# Mutating a helical minibinder against a DUF6174 protein

The target is a DUF6174 domain-containing protein from Longimicrobium sp., possibly a single domain of it.

Target sequence: MKILTPLLLALTLSGCARPFLLPRDEEGEVAAQRRRWESQNLDDYRFTFARTCFCVPLGAVVVEVRDDHVVSVKDAQTGSPVTGPEAQGIPTIDELFDAIDAAADEGTYLDVKYHSSLGYPTEAEIGTLANDAGVRYSVGSVQRVP

Starting binder: NPIFDKLEEFFRKLYIIIESLKAIYLIMKEKGLLSEEEAKIIRFIIIILFEFYGYMYQEFQKKKANQ

Here is the predicted structure of the unmutated complex.
Amino acid sequence: MKILTPLLLALTLSGCARPFLLPRDEEGEVAAQRRRWESQNLDDYRFTFARTCFCVPLGAVVVEVRDDHVVSVKDAQTGSPVTGPEAQGIPTIDELFDAIDAAADEGTYLDVKYHSSLGYPTEAEIGTLANDAGVRYSVGSVQRVP
Amino acid sequence: NPIFDKLEEFFRKLYIIIESLKAIYLIMKEKGLLSEEEAKIIRFIIIILFEFYGYMYQEFQKKKANQ
């Protein structure tokens, strides 16, 4: 008997080209990459950061984190302190993971790329595809500080 | 330095004005008070204001740091 049932199941799944290349599990990947990042044991670090949104843009700043708190934000080209409304809400890497995880839990649009060895997000787009609500982050050059 | 303090206040007021324009735009768009073309134009103007503000404030911070 058992032959007719498997054929029907195969037919129902064969209509989509993407089942062979399944979409990434965003919640599972966030958790896995976060564990990889946490295994680095970086409490004091520096990274390059940029943010694009329907807001004052923030580009190419160096963020210094001490004891998991942002202590300094400087323009990457000049080294000048960045203080002003555009400097508010600059996250630590841990806070960026929290934002990505919250978006994944809520089913909010999410497109994240991760550093291949250290696990921190290198690019993250969070929000609806409407032009007014989304935010895109870029993170690079994560380095331990003495 | 009282000159830099006055410029900080000027930029703070300008930021509040631009954010207020954004808030008004978002409310009007949500209520369906803007055509698609009107929304595009207003959004573009607000983007230009954000970019101009960001550039000018960054130049001000550079000048302040070099004094």

The site is mostly loops, spanning target residues Cys53 to Ala60, Asp75 to Glu86 and Leu129 to Asp132. The 67-residue binder meets it with two helices. All structures and binding changes here are a model's predictions, and none is measured. Each step is compared with the baseline, the best design so far. Mutated residues belong to the binder, and their contact partners to the target.

## Step 1

Three mutations fall in helix 2: arginine 43 to lysine, isoleucine 47 to methionine and tyrosine 57 to histidine. Arg43 and Ile47 touch target Phe54, Arg43 salt-bridges to Asp132, and Tyr57 lies against Gly84 and Glu86.

The variant is expected to be a stronger binder and becomes the baseline. Lys43 keeps both contacts and hydrogen-bonds to the Ala130 backbone, Met47 adds Cys53, and His57 hydrogen-bonds to Glu86. Binder Gln61 also bonds to the Thr83 backbone. The added polar contacts may explain the gain, though no mutation is isolated.

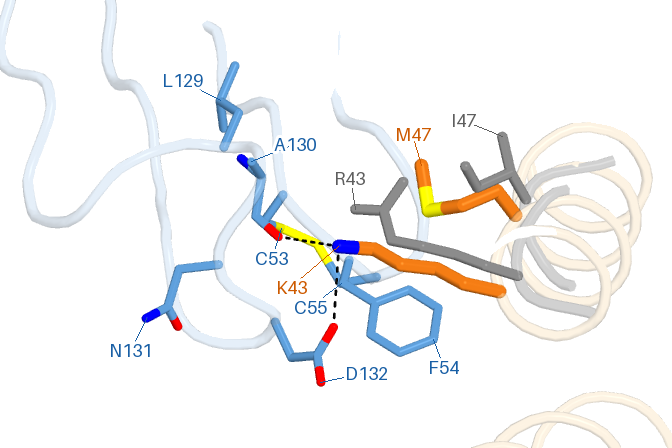
Arginine 43 to lysine and isoleucine 47 to methionine near target Cys53, Phe54, Ala130 and Asp132, with old side chains gray, new ones orange and target residues blue. The close-ups each come from a single predicted structure, whose polar contacts are dashed; some don't hold up in repeat predictions, and the text doesn't count them.

## Step 2

The mutations are lysine 43 to arginine and histidine 57 to asparagine. Lys43 engages target Phe54, Ala130 and Asp132, while His57 bonds to Glu86.

By the model, binding is less likely. Arg43 retains the salt bridge without the Ala130 bond, and Asn57 only grazes the target, suggesting that charge or polarity alone is insufficient here.

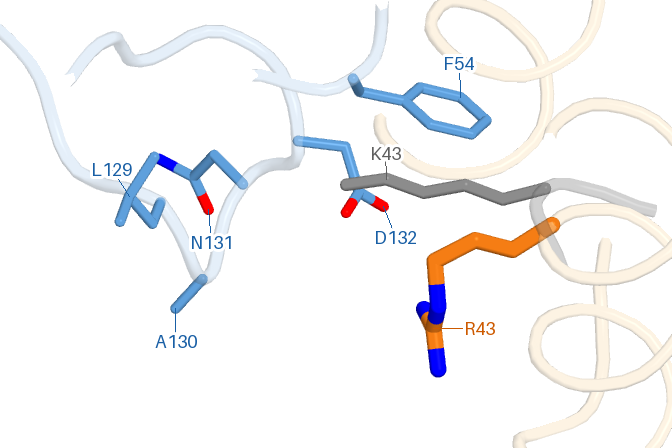
Lysine 43 to arginine beside target Phe54, Ala130 and Asp132.

## Step 3

This step changes phenylalanine 44 to serine and lysine 62 to histidine. Phe44 has no lasting target contact, and Lys62 rests on Thr78.

A stronger binder is expected, and both mutations join the baseline. His62 keeps Thr78 and hydrogen-bonds to Ser80, a plausible source of the gain, although Ser44 could contribute from outside the interface.

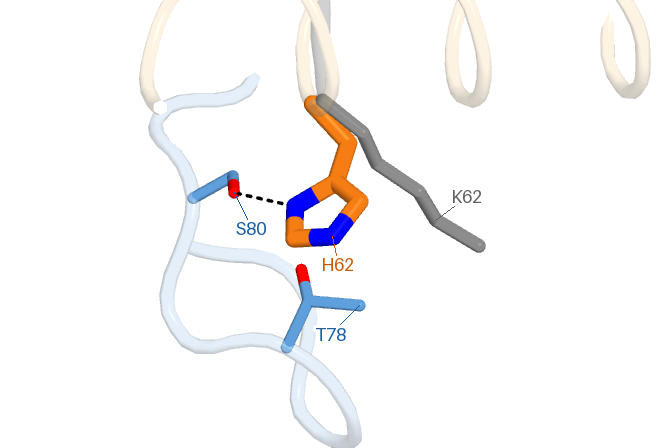
Lysine 62 to histidine beside target Thr78 and Ser80.

## Step 4

The mutations are isoleucine 17 to serine, methionine 47 to isoleucine and histidine 57 to tyrosine. Ile17 has no regular partner, Met47 now touches target Phe54 and Pro57, and His57 bonds to Glu86.

This design is far less likely to bind, by the model. Ile47 misses Pro57, Tyr57 touches only Gly84, and binder Gln61 loses its Thr83 backbone bond. These losses may add up, and Ser17 could also destabilize helix 1.

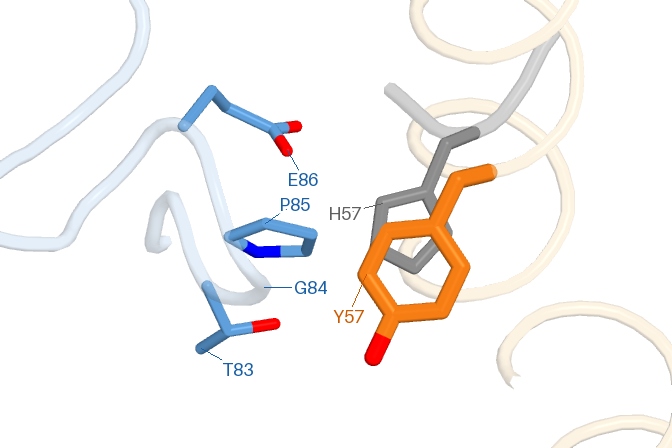
Histidine 57 to tyrosine near target Gly84 and Glu86.

## Step 5

Helix 1 receives tyrosine 15 to phenylalanine and lysine 22 to tyrosine. Tyr15 lies against target Val56 and Pro85, and Lys22 touches Phe54 and bonds to its backbone.

A much weaker binder is expected, and the model cannot place it reliably. A rigid ring may suit position 22 poorly, but the two effects cannot be separated.

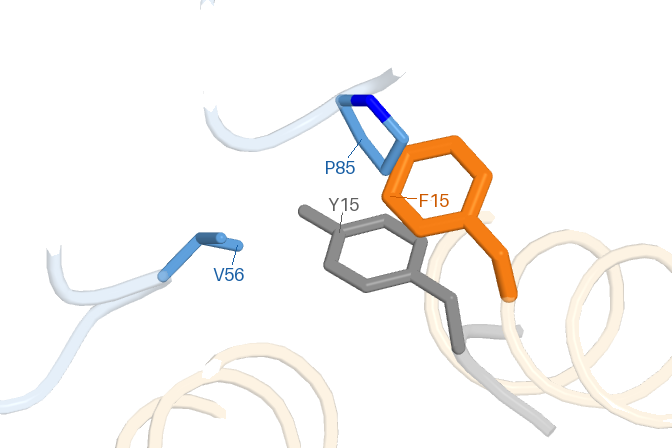
Tyrosine 15 to phenylalanine beside target Val56 and Pro85.

## Step 6

The mutations are lysine 43 to glutamine and histidine 57 to phenylalanine, replacing side chains that bond to target Ala130, Asp132 and Glu86.

The model makes binding far less likely. Gln43 still touches Phe54 and Asp132, and Phe57 only Gly84. Losing the salt bridge and both hydrogen bonds probably accounts for the drop.

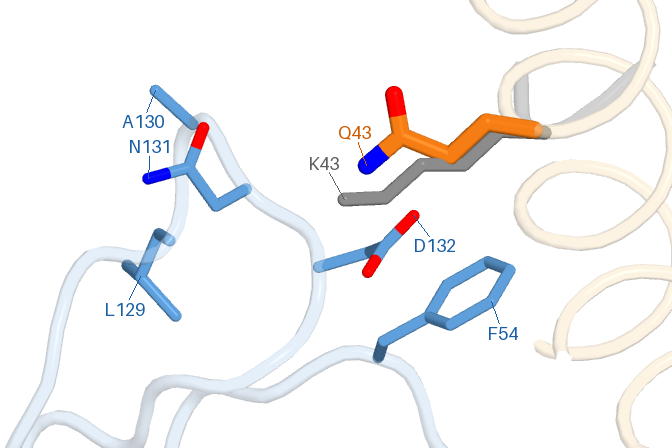
Lysine 43 to glutamine beside target Phe54, Ala130 and Asp132.

## Step 7

This step combines leucine 26 to phenylalanine, isoleucine 46 to arginine and phenylalanine 50 to tyrosine. Leu26 touches target Asp132, Ile46 touches Phe54, and Phe50 spans Phe54 to Val56.

The result is expected to be a much weaker binder, with no dependable placement. Burying arginine's charge against Phe54 is one possible cause.

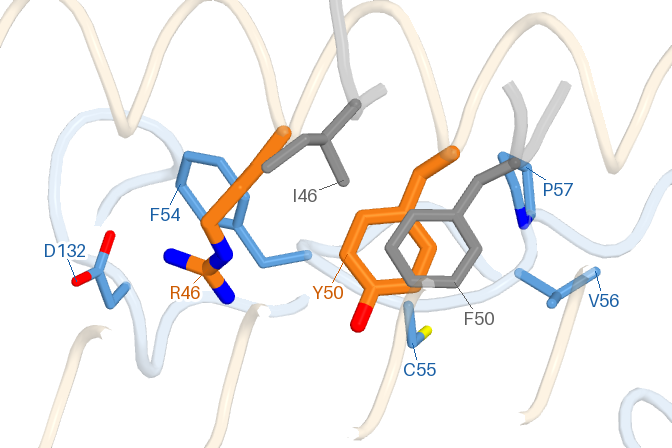
Phenylalanine 50 to tyrosine and isoleucine 46 to arginine near target Phe54 to Pro57 and Asp132.

## Step 8

The mutations are lysine 43 to tyrosine and glutamine 61 to arginine. Lys43 bonds to target Ala130 and Asp132, and Gln61 to Thr83.

A weaker binder is expected. Tyr43 bonds to the Leu129 backbone, and Arg61 touches Val82 and salt-bridges to Glu86. These apparently fail to offset the original bonds and two further losses, binder His57's packing on Glu86 and His62's bond to Ser80.

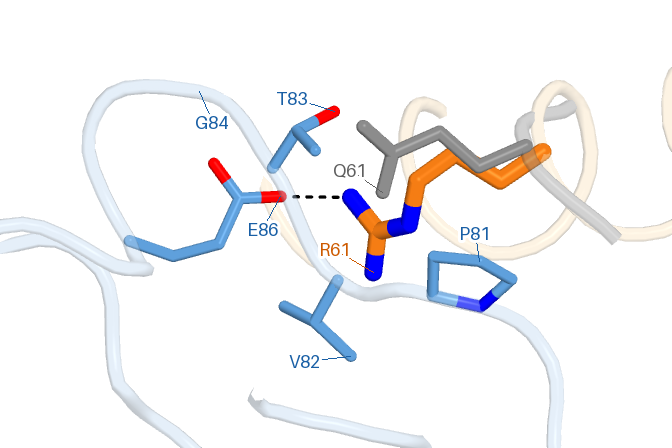
Glutamine 61 to arginine near target Val82, Thr83 and Glu86.

## Step 9

Here the mutations are leucine 26 to histidine and lysine 43 to leucine. Both original residues contact target Asp132, the lysine through a salt bridge.

Binding becomes less likely, by the model. His26 shifts to Phe54, while Leu43 touches Phe54 and Asp132 without polar bonds, probably leaving the aspartate less well compensated.

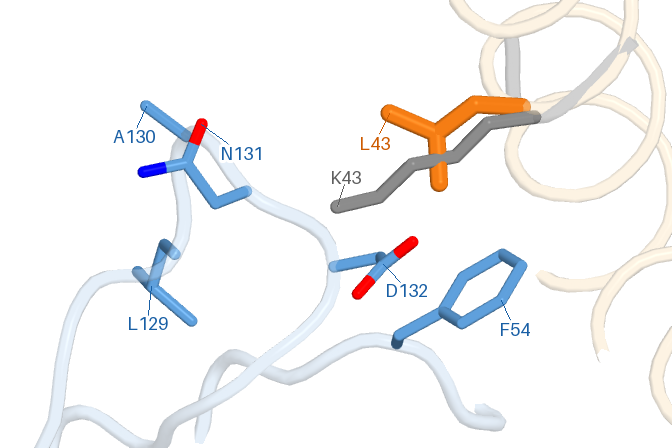
Lysine 43 to leucine beside target Phe54, Ala130 and Asp132.

## Step 10

The mutations are tyrosine 15 to arginine and glutamate 51 to glutamine. Tyr15 covers target Val56 and Pro85, and Glu51 touches Pro57.

The variant is expected to be a weaker binder. Arg15 keeps both contacts and salt-bridges to Glu86, but Gln51 only skims Pro57 and binder Tyr53 leaves Pro85. Looser packing on the prolines may outweigh the new charge pair.

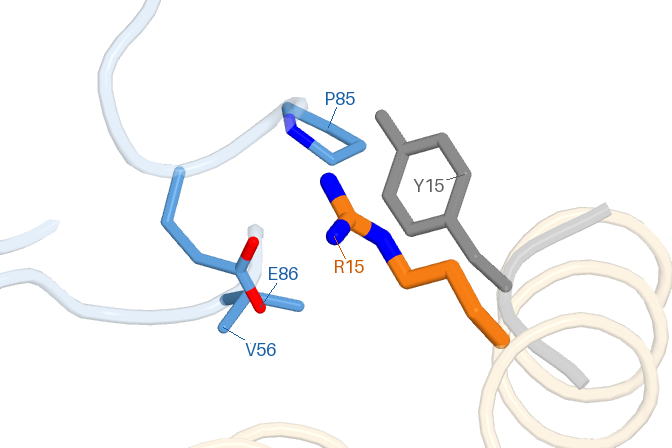
Tyrosine 15 to arginine near target Val56, Pro85 and Glu86.

## Step 11

Helix 2 receives glutamine 58 to arginine and glutamine 61 to leucine. In the baseline, Gln58 hardly reaches target Asp75 and Glu86, while Gln61 bonds to Thr83.

By the model, this design is more likely to bind, and it becomes the baseline. Arg58 salt-bridges to Asp75, bonds to the Gly59 and Ala60 backbones and touches Val82. Leu61 packs against Val82 and Thr83. Arginine's reach and multiple hydrogen-bond donors seem to suit this spot, though the credit cannot be divided.

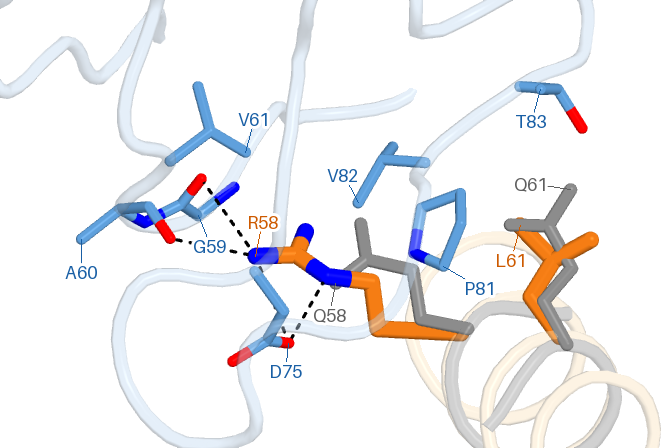
Glutamine 58 to arginine and glutamine 61 to leucine near target Gly59, Ala60, Asp75, Val82 and Thr83.

## Step 12

The mutations are lysine 22 to asparagine, methionine 47 to isoleucine and phenylalanine 50 to threonine. All three original residues touch target Phe54.

A far weaker binder is expected, and its position is uncertain. Three shorter side chains probably leave Phe54 poorly enclosed.

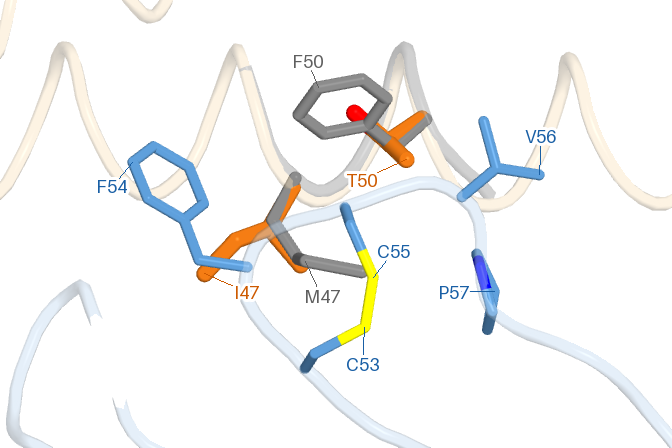
Phenylalanine 50 to threonine and methionine 47 to isoleucine, overlaid on the baseline pose near target Cys53 to Pro57.

## Step 13

This step changes lysine 29 to arginine and phenylalanine 50 to tryptophan. Lys29 salt-bridges to target Asp132, and Phe50 spans Phe54 to Val56.

The variant is less likely to bind, by the model. Arg29 keeps the bridge, but Trp50 loses Phe54. Binder Met47 and Glu51 also leave Pro57, and Tyr53 leaves Pro85, suggesting that the larger ring disturbs neighbouring packing.

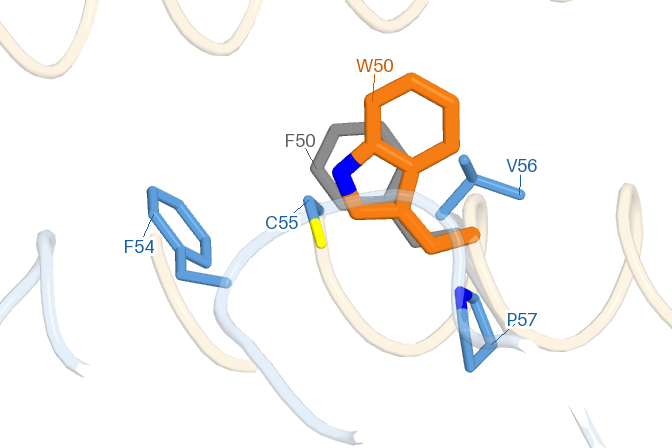
Phenylalanine 50 to tryptophan beside target Phe54 to Pro57.

## Step 14

The mutations are tyrosine 25 to isoleucine and histidine 62 to serine. Tyr25 touches target Phe54 and bonds to Asp132, while His62 engages Thr78 and Ser80.

Binding is far less likely, by the model, and no reliable arrangement emerges. The smaller side chains may loosen both ends of the interface.

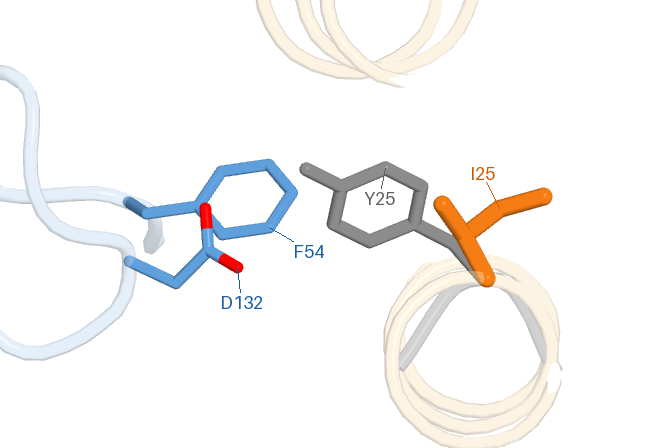
Tyrosine 25 to isoleucine, overlaid on the baseline pose near target Phe54 and Asp132.

## Step 15

The mutations are lysine 22 to glutamine and leucine 61 to glycine. Lys22 bonds to the target's Phe54 backbone, and Leu61 covers Val82 and Thr83.

The design is expected to be a much weaker binder. Gln22 preserves lysine's contacts, but Gly61 makes none consistently. Binder Arg58 loses its packing on Asp75 and Val82, and His62 shifts from Thr78 toward Val82 and Thr83. Glycine, which removes a side chain and destabilizes helices, is the likelier cause.

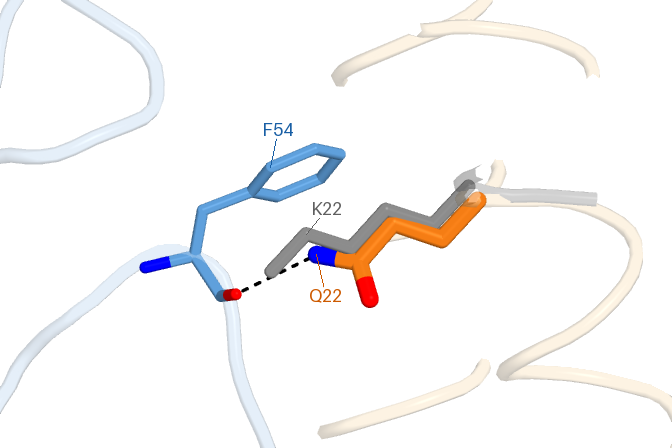
Lysine 22 to glutamine beside target Phe54.

## Step 16

This step combines tyrosine 25 to phenylalanine, leucine 26 to glutamine and phenylalanine 50 to tyrosine. Tyr25 and Leu26 contact target Asp132, and Tyr25 and Phe50 contact Phe54.

The variant is about as likely to bind, by the model, and the baseline stays. Phe25 keeps only Phe54, Gln26 scarcely meets Asp132, and Tyr50 retains all of phenylalanine's contacts. The rings appear to matter more than Tyr25's hydrogen bond, and Tyr50 alone probably does not explain step 7.

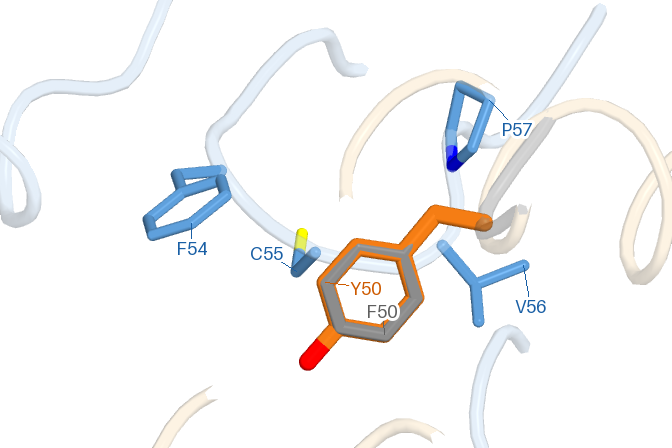
Phenylalanine 50 to tyrosine beside target Phe54 to Pro57.

## Step 17

The mutations are phenylalanine 50 to valine and tyrosine 53 to arginine. Both rings lie against target Val56, and Tyr53 also touches Pro85.

A much weaker binder is expected, with no trustworthy placement. Removing both rings probably strips this nonpolar patch of its cover.

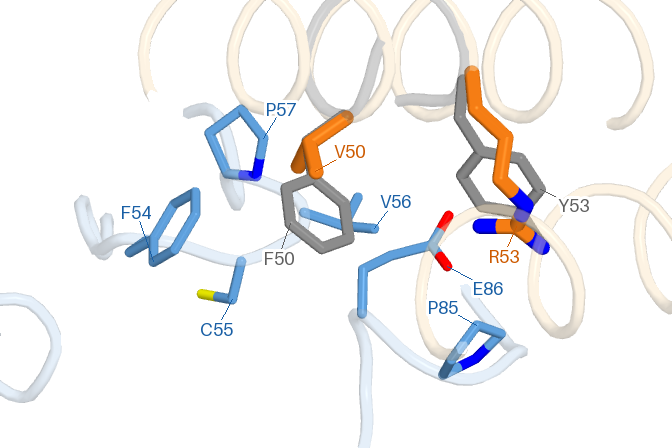
Phenylalanine 50 to valine and tyrosine 53 to arginine, overlaid on the baseline pose near target Phe54, Val56 and Pro85.

## What the target wants from a binder

The best design carries the mutations of steps 1, 3 and 11. It is expected to be a far stronger binder than the start, with a confidently modelled interface.

Final binder: NPIFDKLEEFFRKLYIIIESLKAIYLIMKEKGLLSEEEAKIIKSIIMILFEFYGYMHREFLHKKANQ

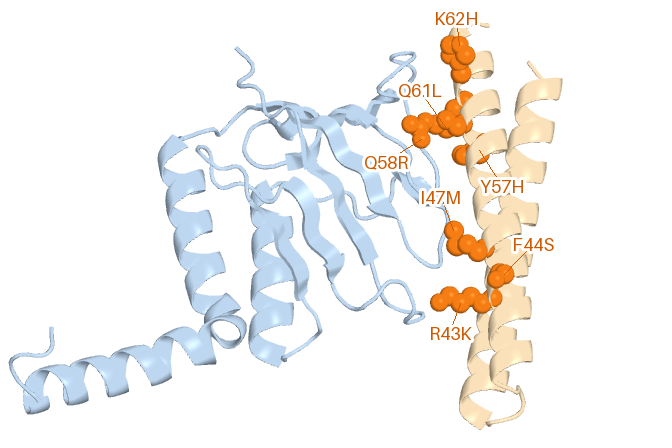
The final complex, with the target pale blue, the binder pale orange and side chains that differ from the start as orange spheres.

The predictions favor enclosing target Phe54 with binder Lys22, Ile46, Met47 and six-membered aromatic rings at 25 and 50, while binder Tyr15 and Tyr53 cover target Val56 and Pro85. Around this core, they favor specific partners for the target's acids: binder Lys29 and Lys43 for Asp132, His57 for Glu86 and Arg58 for Asp75. Binder Leu61 and His62 complete the interface along target Thr78 to Thr83.

They disfavor small side chains or tryptophan at binder position 50, glycine at 61, replacing Lys43 or His57, and adding charge at the expense of nonpolar packing. Because every step combines mutations, these single-position preferences remain inferences.